Side-chain replacements in a nanobody against a toxin-like bacterial protein

A tryptophan near the target's N terminus is the most distinctive residue of this site, lying in a loop between a short strand and a stretch rich in acids and asparagines. The target is a bacterial protein, or one domain of one, with weak similarity to a toxin. All structures and binding effects here are predicted by computer, and none is measured.

Target sequence: MEFNWSDDKNNLLLELRNVCFEDVVTSISNGKLLNIEKNPSKNFDNQYCLVVEISHYVYVVPFIKDKDLFFLKTIFPSRKQTKKYLGG

Starting nanobody: QVQLQESGGGLVQAGGSLRLSCAASGYTSSIKRMAWYRQAPGKEREFVAAINKGGLTRYADSVKGRFTISRDNAKNTVYLQMNSLKPEDTAVYYCAAGSKINGRSKLYWGQGTQVTVSS

Predicted structure:
Amino acid sequence: MEFNWSDDKNNLLLELRNVCFEDVVTSISNGKLLNIEKNPSKNFDNQYCLVVEISHYVYVVPFIKDKDLFFLKTIFPSRKQTKKYLGG
Amino acid sequence: QVQLQESGGGLVQAGGSLRLSCAASGYTSSIKRMAWYRQAPGKEREFVAAINKGGLTRYADSVKGRFTISRDNAKNTVYLQMNSLKPEDTAVYYCAAGSKINGRSKLYWGQGTQVTVSS
């Protein structure tokens, strides 16, 4: 897997949500990619999401894929996915 | 290509302090963020602290208030000042650099430096 993302978005995520795309990459390297799902939002029919565990919580990471390049768009914490995968 | 070299690890008594350094070389203009991670035996590598190019910092809750990350852009070096050390801080500490090269976001790692906190 190769990745890209907007640096401005990454800085905003760090500032507003205390999380960044490097956290996602590190968690995948640690074997914490739980699933890849189609984005459930009806406004993004062709987007997919990485489902990753970061520090005992589950996040949803919408992305666009071109060959082996994953362009990561944002990071959402998810209570639903945390309950599903971690029981809590 | 980015290369990272950590230094400053060692043995310290609980309550003590250490300062880690990480010097970056190679394609350092590509670096967007530098960070420290740590890995204790039998555990997963975990985030400790990060600093971006503009000086915005982030800390893991377990180290907040005790550790301070800083950066010397002229030397392409980041520091981790570790105060009030506890035995649970014992780990190999890894420097990481988040870079962008040819439209790819890449994460580079140092070899790690051992920190051992005795009680």
């Amino acid at each position: 897997m190769e990745f890209n993302w907007s640096d401005d978005k990454n800085n905003l995520l760090l500032e507003l949500r205390n999380v960044c795309f490097e956290d996602v990459v590190t968690s995948i390297s640690n074997g914490k990619l739980l699933n890849i799902e189609k984005n459930p939002s009806k406004n993004f029919d062709n987007q997919y999401c990485l489902v990753v565990e970061i520090s005992h919580y589950v996040y949803v990471v919408p992305f666009i894929k071109d060959k082996d390049l994953f362009f990561l768009k944002t990071i959402f914490p998810s209570r639903k996915q945390t309950k599903k995968y971690l029981g809590g | 290509q980015v290369q990272l070299q950590e230094s400053g690890g060692g043995l310290v008594q609980a309550g003590g302090s250490l300062r880690l350094s990480c010097a970056a070389s190679g394609y350092t203009s590509s670096i967007k963020r530098m960070a420290w991670y740590r890995q204790a035996p039998g555990k997963e590598r975990e985030f400790v602290a990060a600093i971006n190019k503009g000086g915005l910092t982030r800390y893991a809750d377990s180290v907040k208030g005790r550790f301070t990350i800083s950066r010397d852009n002229a030397k392409n070096t980041v520091y981790l000042q570790m105060n009030s050390l506890k035995p649970e801080d014992t780990a190999v500490y890894y420097c990481a650099a988040g870079s962008k090269i040819n439209g790819r976001s890449k994460l580079y790692w140092g070899q790690g430096t051992q920190v051992t906190v005795s009680s």

Numbering is sequential along each chain rather than by an antibody scheme. At the start, the nanobody's CDR3 runs along target Glu2 to Trp5, CDR1 meets Asp7, Asn11 and Glu22, and CDR2 covers Asn11 to Asn18 and reaches Asp23. Every replacement is in the nanobody. Each candidate is built on, and compared with, the best design so far, called the template.

The first candidate changes arginine 33 to lysine in CDR1 and arginine 104 to leucine in CDR3. Arg33 hydrogen-bonds to target Asn11 and forms a salt bridge with Glu22, while Arg104 pairs with target Glu2 and rests against Leu69. Computed binding goes down. Lys33 keeps the salt bridge without the hydrogen bond, and Leu104 keeps only Leu69, so either lost polar contact could be responsible.

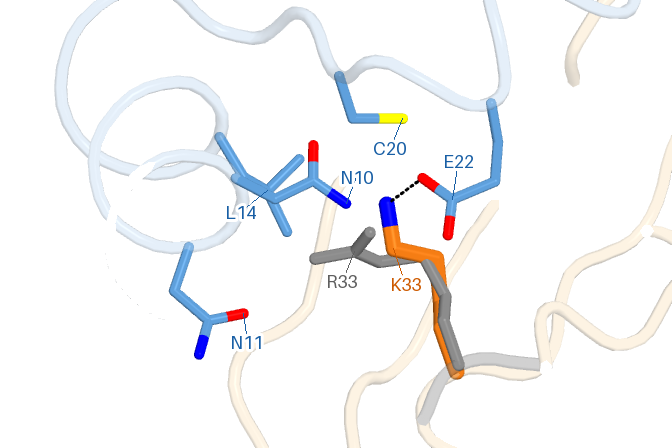
Arginine 33 to lysine near target Asn11, Cys20 and Glu22, with the old side chain gray, the new one orange and target residues blue. Each close-up shows one of several predicted models, with close polar atoms joined by dashes; some don't hold up in repeat predictions, and the text doesn't count them.

Next come glycine 98 to alanine and arginine 104 to asparagine, both in CDR3. Gly98 grazes target Glu22, and Arg104 holds Glu2. This candidate ranks far lower. It has no reliable modelled pose, so crowding at 98 and lost charge at 104 are only guesses.

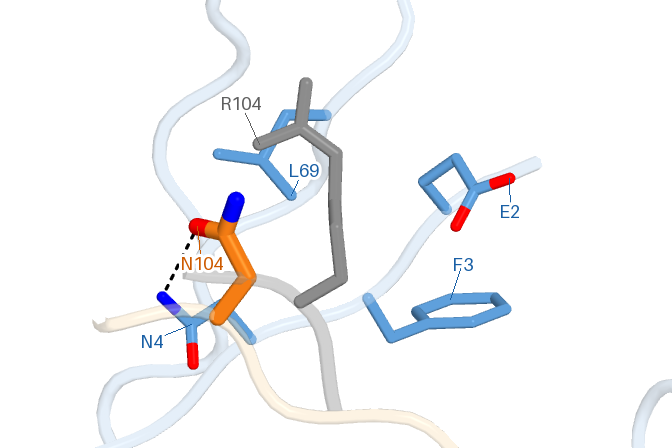
Arginine 104 to asparagine beside target Glu2 and Leu69.

Asparagine 52 to aspartate in CDR2 is paired with leucine 107 to phenylalanine in CDR3. Asn52 hydrogen-bonds to target Asn11, and Leu107 lightly brushes Glu22, Val25 and Thr26. The pair is predicted to impair binding severely. No dependable complex emerges, though another acid facing an acidic surface and a bulkier side chain are both plausible liabilities.

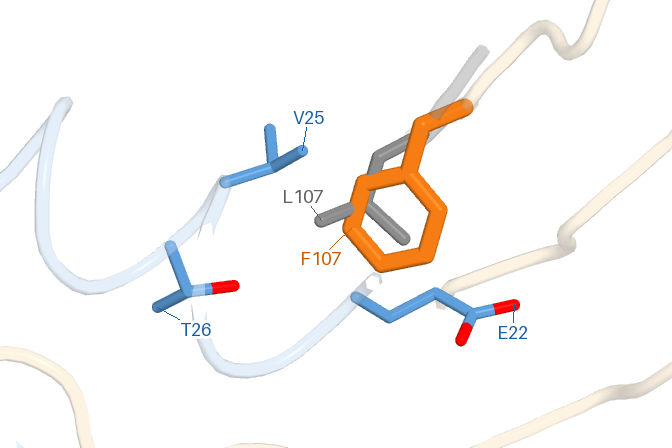
Leucine 107 to phenylalanine near target Glu22, Val25 and Thr26.

Another candidate changes arginine 104 to tyrosine, at the contact with target Glu2, and serine 105 to valine. Ser105 pairs backbone to backbone with target Phe3, hydrogen-bonds to Asn4 and sits against Trp5. The result ranks lower. Tyr104 still touches Glu2 and Leu69, and Val105 adds contact with Phe3, but the bond from 105 to Asn4 goes, as do the salt bridges to Glu2 and Glu22. Extra nonpolar contact apparently fails to repay those losses.

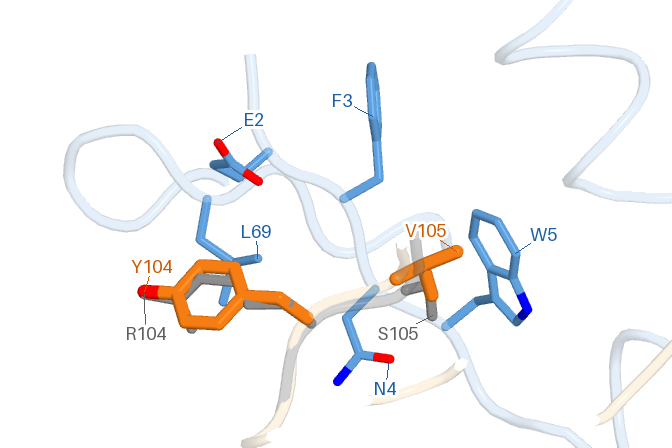
Arginine 104 to tyrosine and serine 105 to valine along target Glu2 to Trp5 and Leu69.

In CDR1, lysine 32 to tryptophan is tried alone, where the lysine forms a salt bridge with target Asp7. Computed binding falls sharply. The nanobody cannot be placed with confidence, but a large neutral ring is probably a poor substitute for a flexible cation beside that acid.

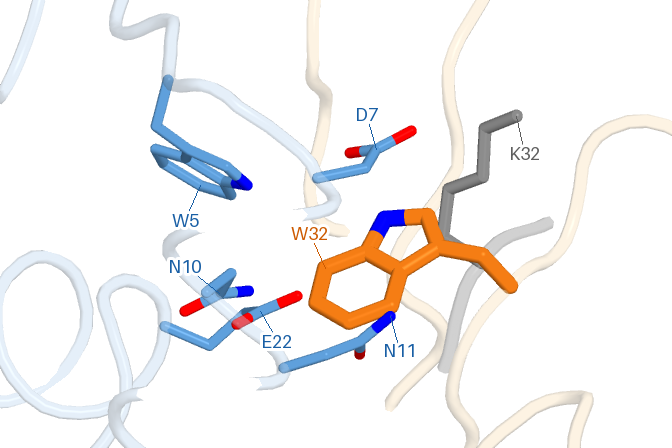
Lysine 32 to tryptophan near target Trp5, Asp7 and Asn11.

Arginine 33 to alanine comes with serine 105 to threonine. The arginine engages target Asn11 and Glu22, and the serine Phe3 to Trp5. This ranks much lower, with no trustworthy pose to inspect. Alanine cannot supply arginine's reach or charge, and threonine adds a branch beside the paired backbones, so either may contribute.

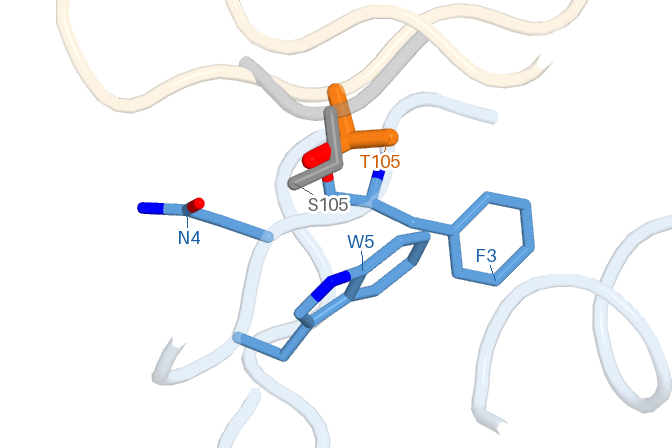
Serine 105 to threonine beside target Phe3, Asn4 and Trp5.

In CDR2, lysine 53 to serine and glycine 54 to asparagine alter two residues that make no consistent contact with the target. The pair is predicted to improve binding, and both enter the template. Asn54 just reaches target Asn11, and nanobody Lys100 now rests against Asn4. These small changes hardly explain the gain, which may come from the shape of the loop.

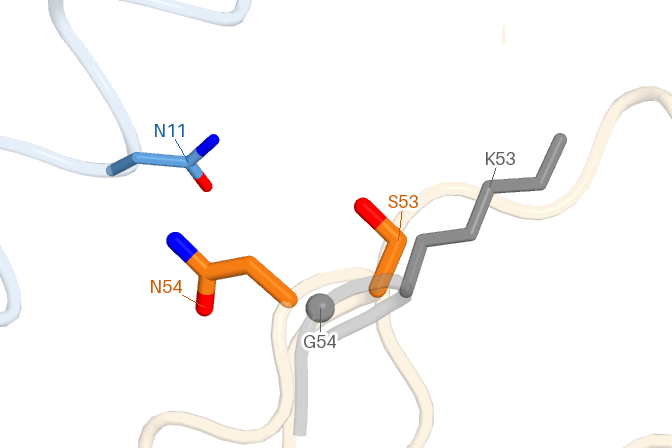
Lysine 53 to serine and glycine 54 to asparagine near target Asn11.

On this template, arginine 104 to asparagine is combined with serine 105 to isoleucine. Arg104 here bridges to both target Glu2 and Asp68, while Ser105 still bonds to Phe3 and Asn4. Computed binding drops steeply. The pose is uncertain, but asparagine cannot form those salt bridges and isoleucine has no hydroxyl, which may weaken the hold of CDR3.

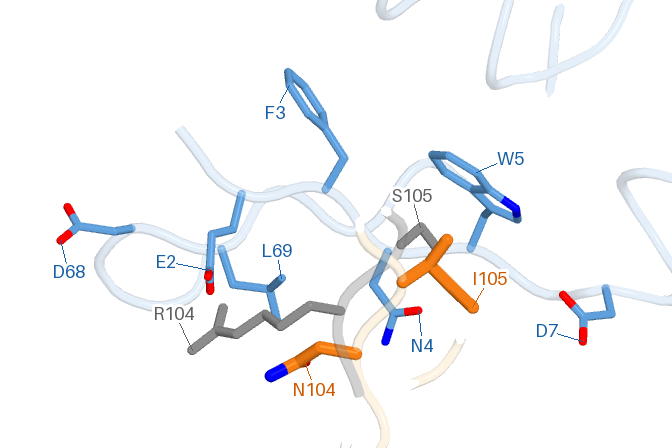
Arginine 104 to asparagine and serine 105 to isoleucine near target Glu2 to Trp5 and Asp68.

The following candidate changes arginine 58 to serine and arginine 104 to leucine. Arg58, in CDR2, lies across target Leu14 and Asn18, bonds to the Asn18 backbone and pairs with Asp23, much as Arg104 pairs with Glu2 and Asp68. It ranks lower. Ser58 still reaches Leu14 and Asn18, and Leu104 touches Glu2, but their salt bridges vanish, along with that from nanobody Lys32 to Asp7. Poorer charge matching is the likely cost.

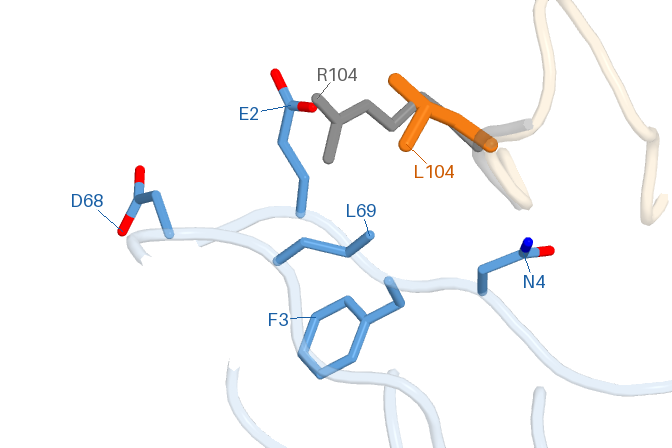
Arginine 104 to leucine near target Glu2, Asp68 and Leu69.

Tyrosine 59 to isoleucine, at a CDR2 position that skims target Asn18, accompanies arginine 104 to tyrosine, opposite Glu2 and Asp68. The combination is predicted to impair binding greatly. Ile59 makes no lasting contact, and Tyr104 lies against Glu2 and Leu69 without a charge. The missing salt bridges probably matter, and Tyr59 may also support its own loop.

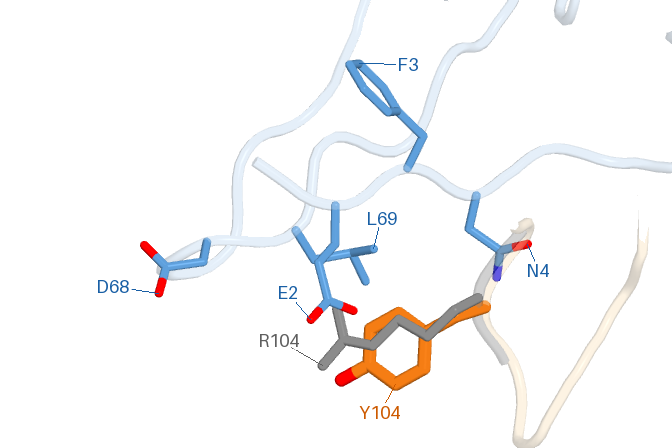
Arginine 104 to tyrosine beside target Glu2, Asp68 and Leu69.

Then arginine 33 to tyrosine is tried with asparagine 54 to aspartate. In the template, Arg33 lies against target Cys20 and forms a salt bridge with Glu22, while Asn54 is at the edge of contact with Asn11. Computed binding goes up, and both replacements are carried forward. Tyr33 covers Cys20 and Glu22, and Asp54 hydrogen-bonds to Asn11. The salt bridge at 33 seems dispensable in this setting, though the gain could come from the ring, the new bond or both.

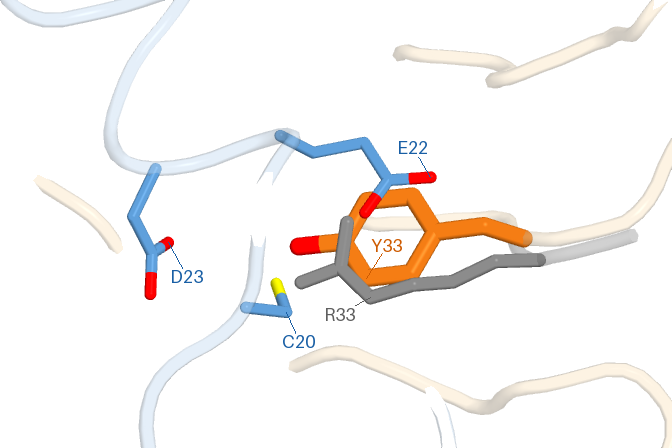
Arginine 33 to tyrosine near target Cys20, Glu22 and Asp23.

Tyrosine 33 to arginine, over target Cys20 and Glu22, is next paired with arginine 58 to lysine, facing Leu14, Asn18 and Asp23. This ranks below the new template. Arg33 regains its salt bridge and Lys58 makes the same kinds of contact as arginine, so the contacts leave the decline unexplained.

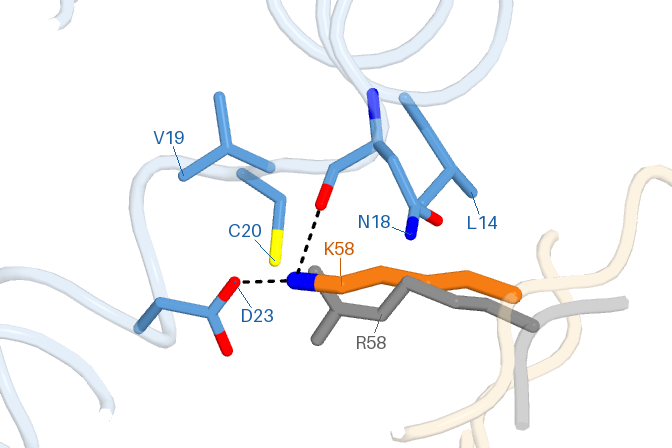
Arginine 58 to lysine beside target Leu14, Asn18 and Asp23.

Another candidate changes asparagine 52 to tyrosine and glycine 103 to tyrosine. Asn52 bonds to target Asn11 and touches Leu14, and Gly103, in CDR3, bonds to Asn4 through its backbone. Computed binding goes down a long way. Tyr103 keeps that backbone bond and Tyr52 meets Leu14 and Cys20, but neither 52 nor 54 now bonds to Asn11. A ring at 52 may displace CDR2, although strain from replacing the glycine is also possible.

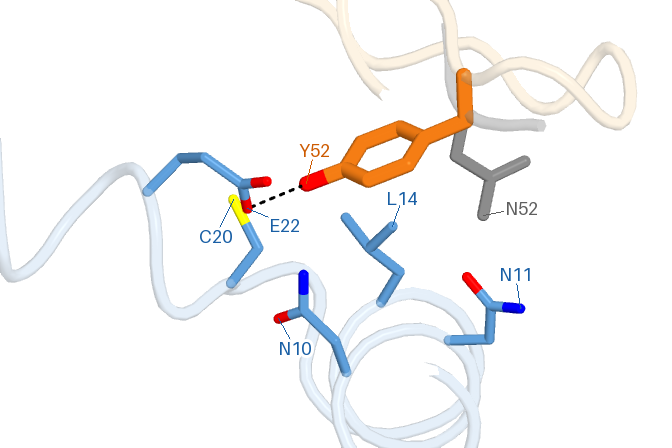
Asparagine 52 to tyrosine near target Asn11, Leu14 and Cys20.

Leucine 56 to isoleucine comes with serine 105 to tyrosine. Leu56, in CDR2, leans on target Leu14 and Glu15, and Ser105 lines Phe3 to Trp5. Computed binding is about unchanged, and the template stays. Tyr105 spreads over Phe3, Trp5, Glu22 and Val25 but loses the Asn4 bond, Ile56 lets go of Glu15, and nanobody Asn52 and Asp54 release Asn11. Broader packing may roughly offset the lost hydrogen bonds.

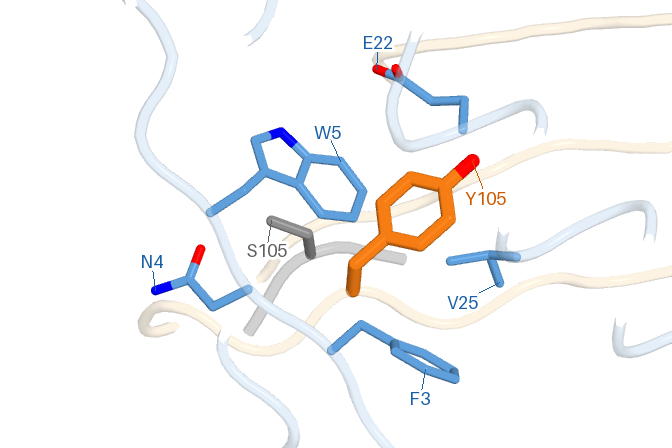
Serine 105 to tyrosine among target Phe3, Trp5, Glu22 and Val25.

Serine 105 to tryptophan, on its own, alters the same contact with target Phe3, Asn4 and Trp5. It ranks far lower. Trp105 keeps the backbone pairing and touches Phe3, Trp5 and Glu22, but its Asn4 bond and the two CDR2 bonds to Asn11 are gone. Tyrosine loses these too, so the difference may lie in a poorer fit of the larger ring, which misses Val25, or in the replacement at 56 that accompanies tyrosine.

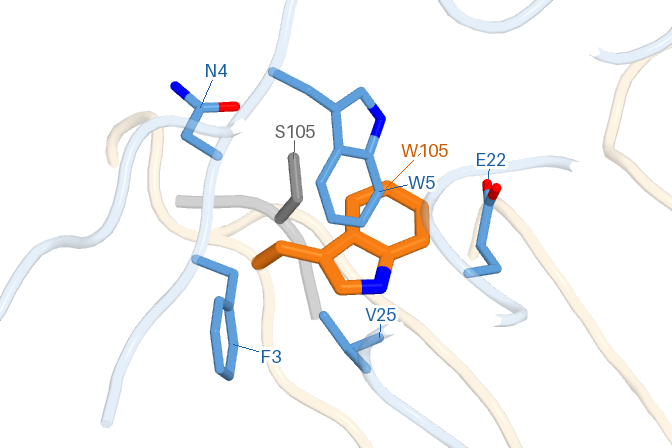
Serine 105 to tryptophan among target Phe3, Trp5, Glu22 and Val25.

Tyrosine 33 to glutamine and serine 105 to glycine act on the residues covering target Cys20 and Glu22, and Phe3 to Trp5, respectively. They are predicted to impair binding heavily. Gln33 touches only Glu22, Gly105 retains only the backbone bond to Phe3, and nanobody Arg58 loses its bond to Asn18. Both patches probably end up too thinly covered.

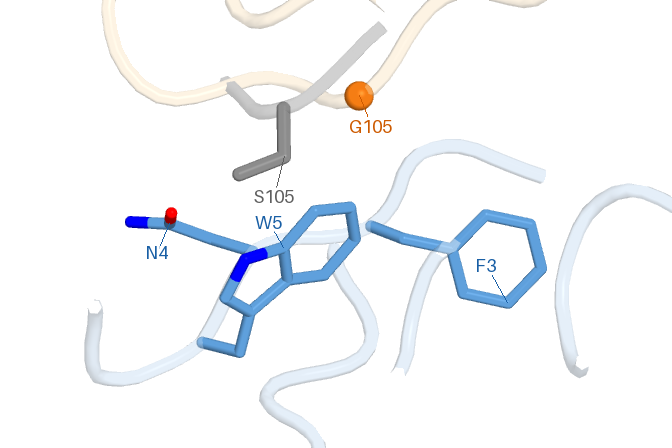
Serine 105 to glycine beside target Phe3, Asn4 and Trp5.

Within CDR2, leucine 56 to methionine joins arginine 58 to asparagine. Both old residues touch target Leu14, with Leu56 also on Glu15 and Arg58 on Asn18 and Asp23. Computed binding plunges, and no credible pose remains. Losing the Asp23 salt bridge is a reasonable suspect, but the methionine's part is unknown.

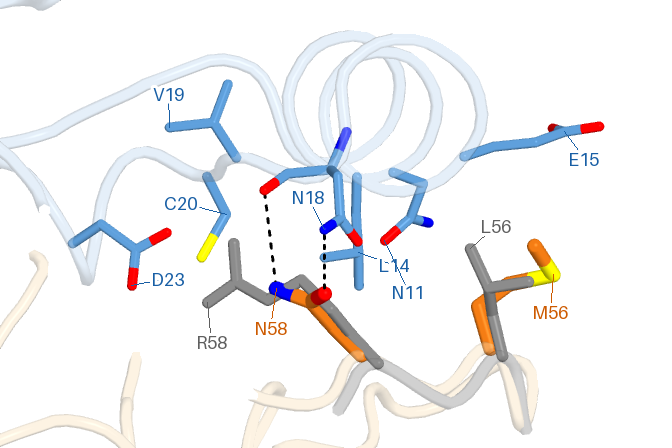
Leucine 56 to methionine and arginine 58 to asparagine near target Leu14, Glu15, Asn18 and Asp23.

Glycine 98 to lysine and serine 105 to methionine change a faint contact with target Glu22 and the close one with Phe3 to Trp5. This candidate ranks far below the template. Its placement is unresolved, so although lysine might seem to suit Glu22, one can only suspect that there is too little room or that the serine's hydroxyl is missed.

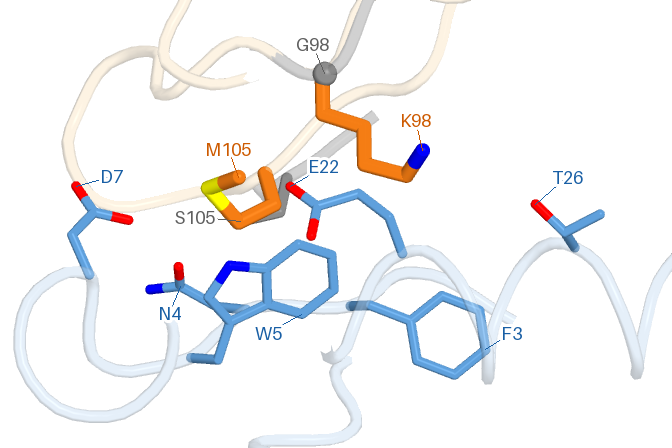
Glycine 98 to lysine and serine 105 to methionine, laid onto the template's pose near target Phe3, Trp5, Glu22 and Thr26.

Serine 99 to alanine changes a CDR3 residue with no persistent target contact. It ranks higher and becomes the template. Ala99 also stays clear of the target, while framework Tyr37 regains a hydrogen bond to target Thr26. The contacts give no direct explanation, but alanine may favor a suitable loop shape.

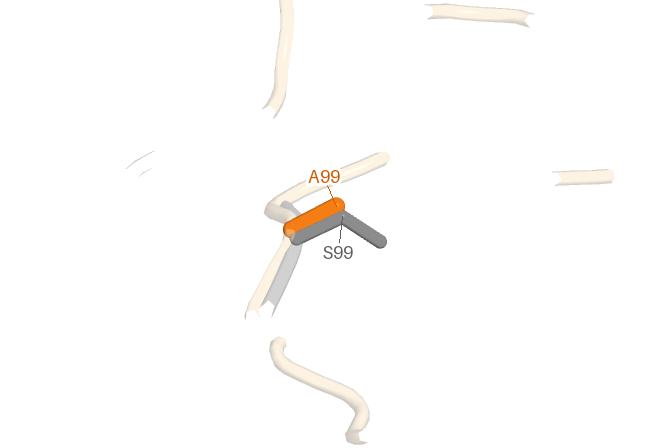
Serine 99 to alanine, with no target residue close enough to be drawn.

That candidate is the best overall, ranking far above the start with a confidently predicted interface. Its net replacements are arginine 33 to tyrosine, lysine 53 to serine, glycine 54 to aspartate (by way of asparagine) and serine 99 to alanine.

Final nanobody: QVQLQESGGGLVQAGGSLRLSCAASGYTSSIKYMAWYRQAPGKEREFVAAINSDGLTRYADSVKGRFTISRDNAKNTVYLQMNSLKPEDTAVYYCAAGAKINGRSKLYWGQGTQVTVSS

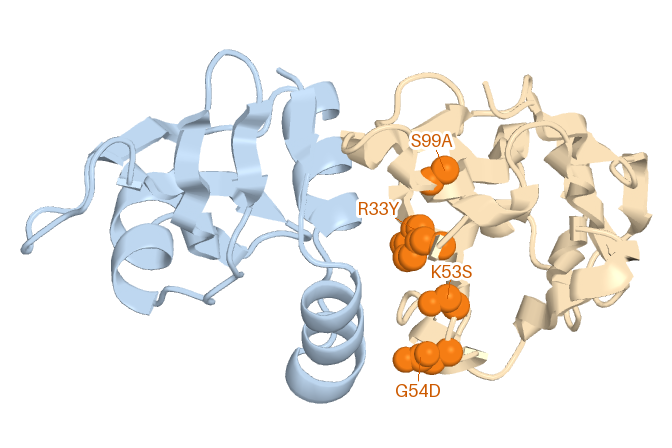
The whole final complex, with the target pale blue, the nanobody pale orange and side chains that differ from the start as orange spheres.

For this target, the predictions favor long, positive side chains opposite several acids: nanobody Arg58 at target Asp23, Arg104 at Glu2, and Lys100 and Lys32 near Asp7. Every candidate replacing Arg58 or Arg104 ranks lower, though always with a second replacement. Over target Cys20 and Glu22 they favor tyrosine at 33, together with small polar residues at 52, 53 and 54, all of which hydrogen-bond to Asn11 in the final model. Nanobody Leu56 and Leu107 provide nonpolar cover for Leu14 and Val25, while framework Tyr37 and Glu44 engage the target's Thr26 and Lys32.

In CDR3, the predictions favor alanine at 99 and keeping the backbone bonds from Gly103 and Ser105 to target Asn4 and Phe3. Serine suits 105 beside Trp5, and only tyrosine, paired with isoleucine at 56, draws level. The clearest things to avoid are tryptophan at nanobody positions 32 and 105. Paired replacements also argue, less directly, against enlarging Gly98, disturbing Asn52, or trading the arginines at 58 and 104 for neutral side chains.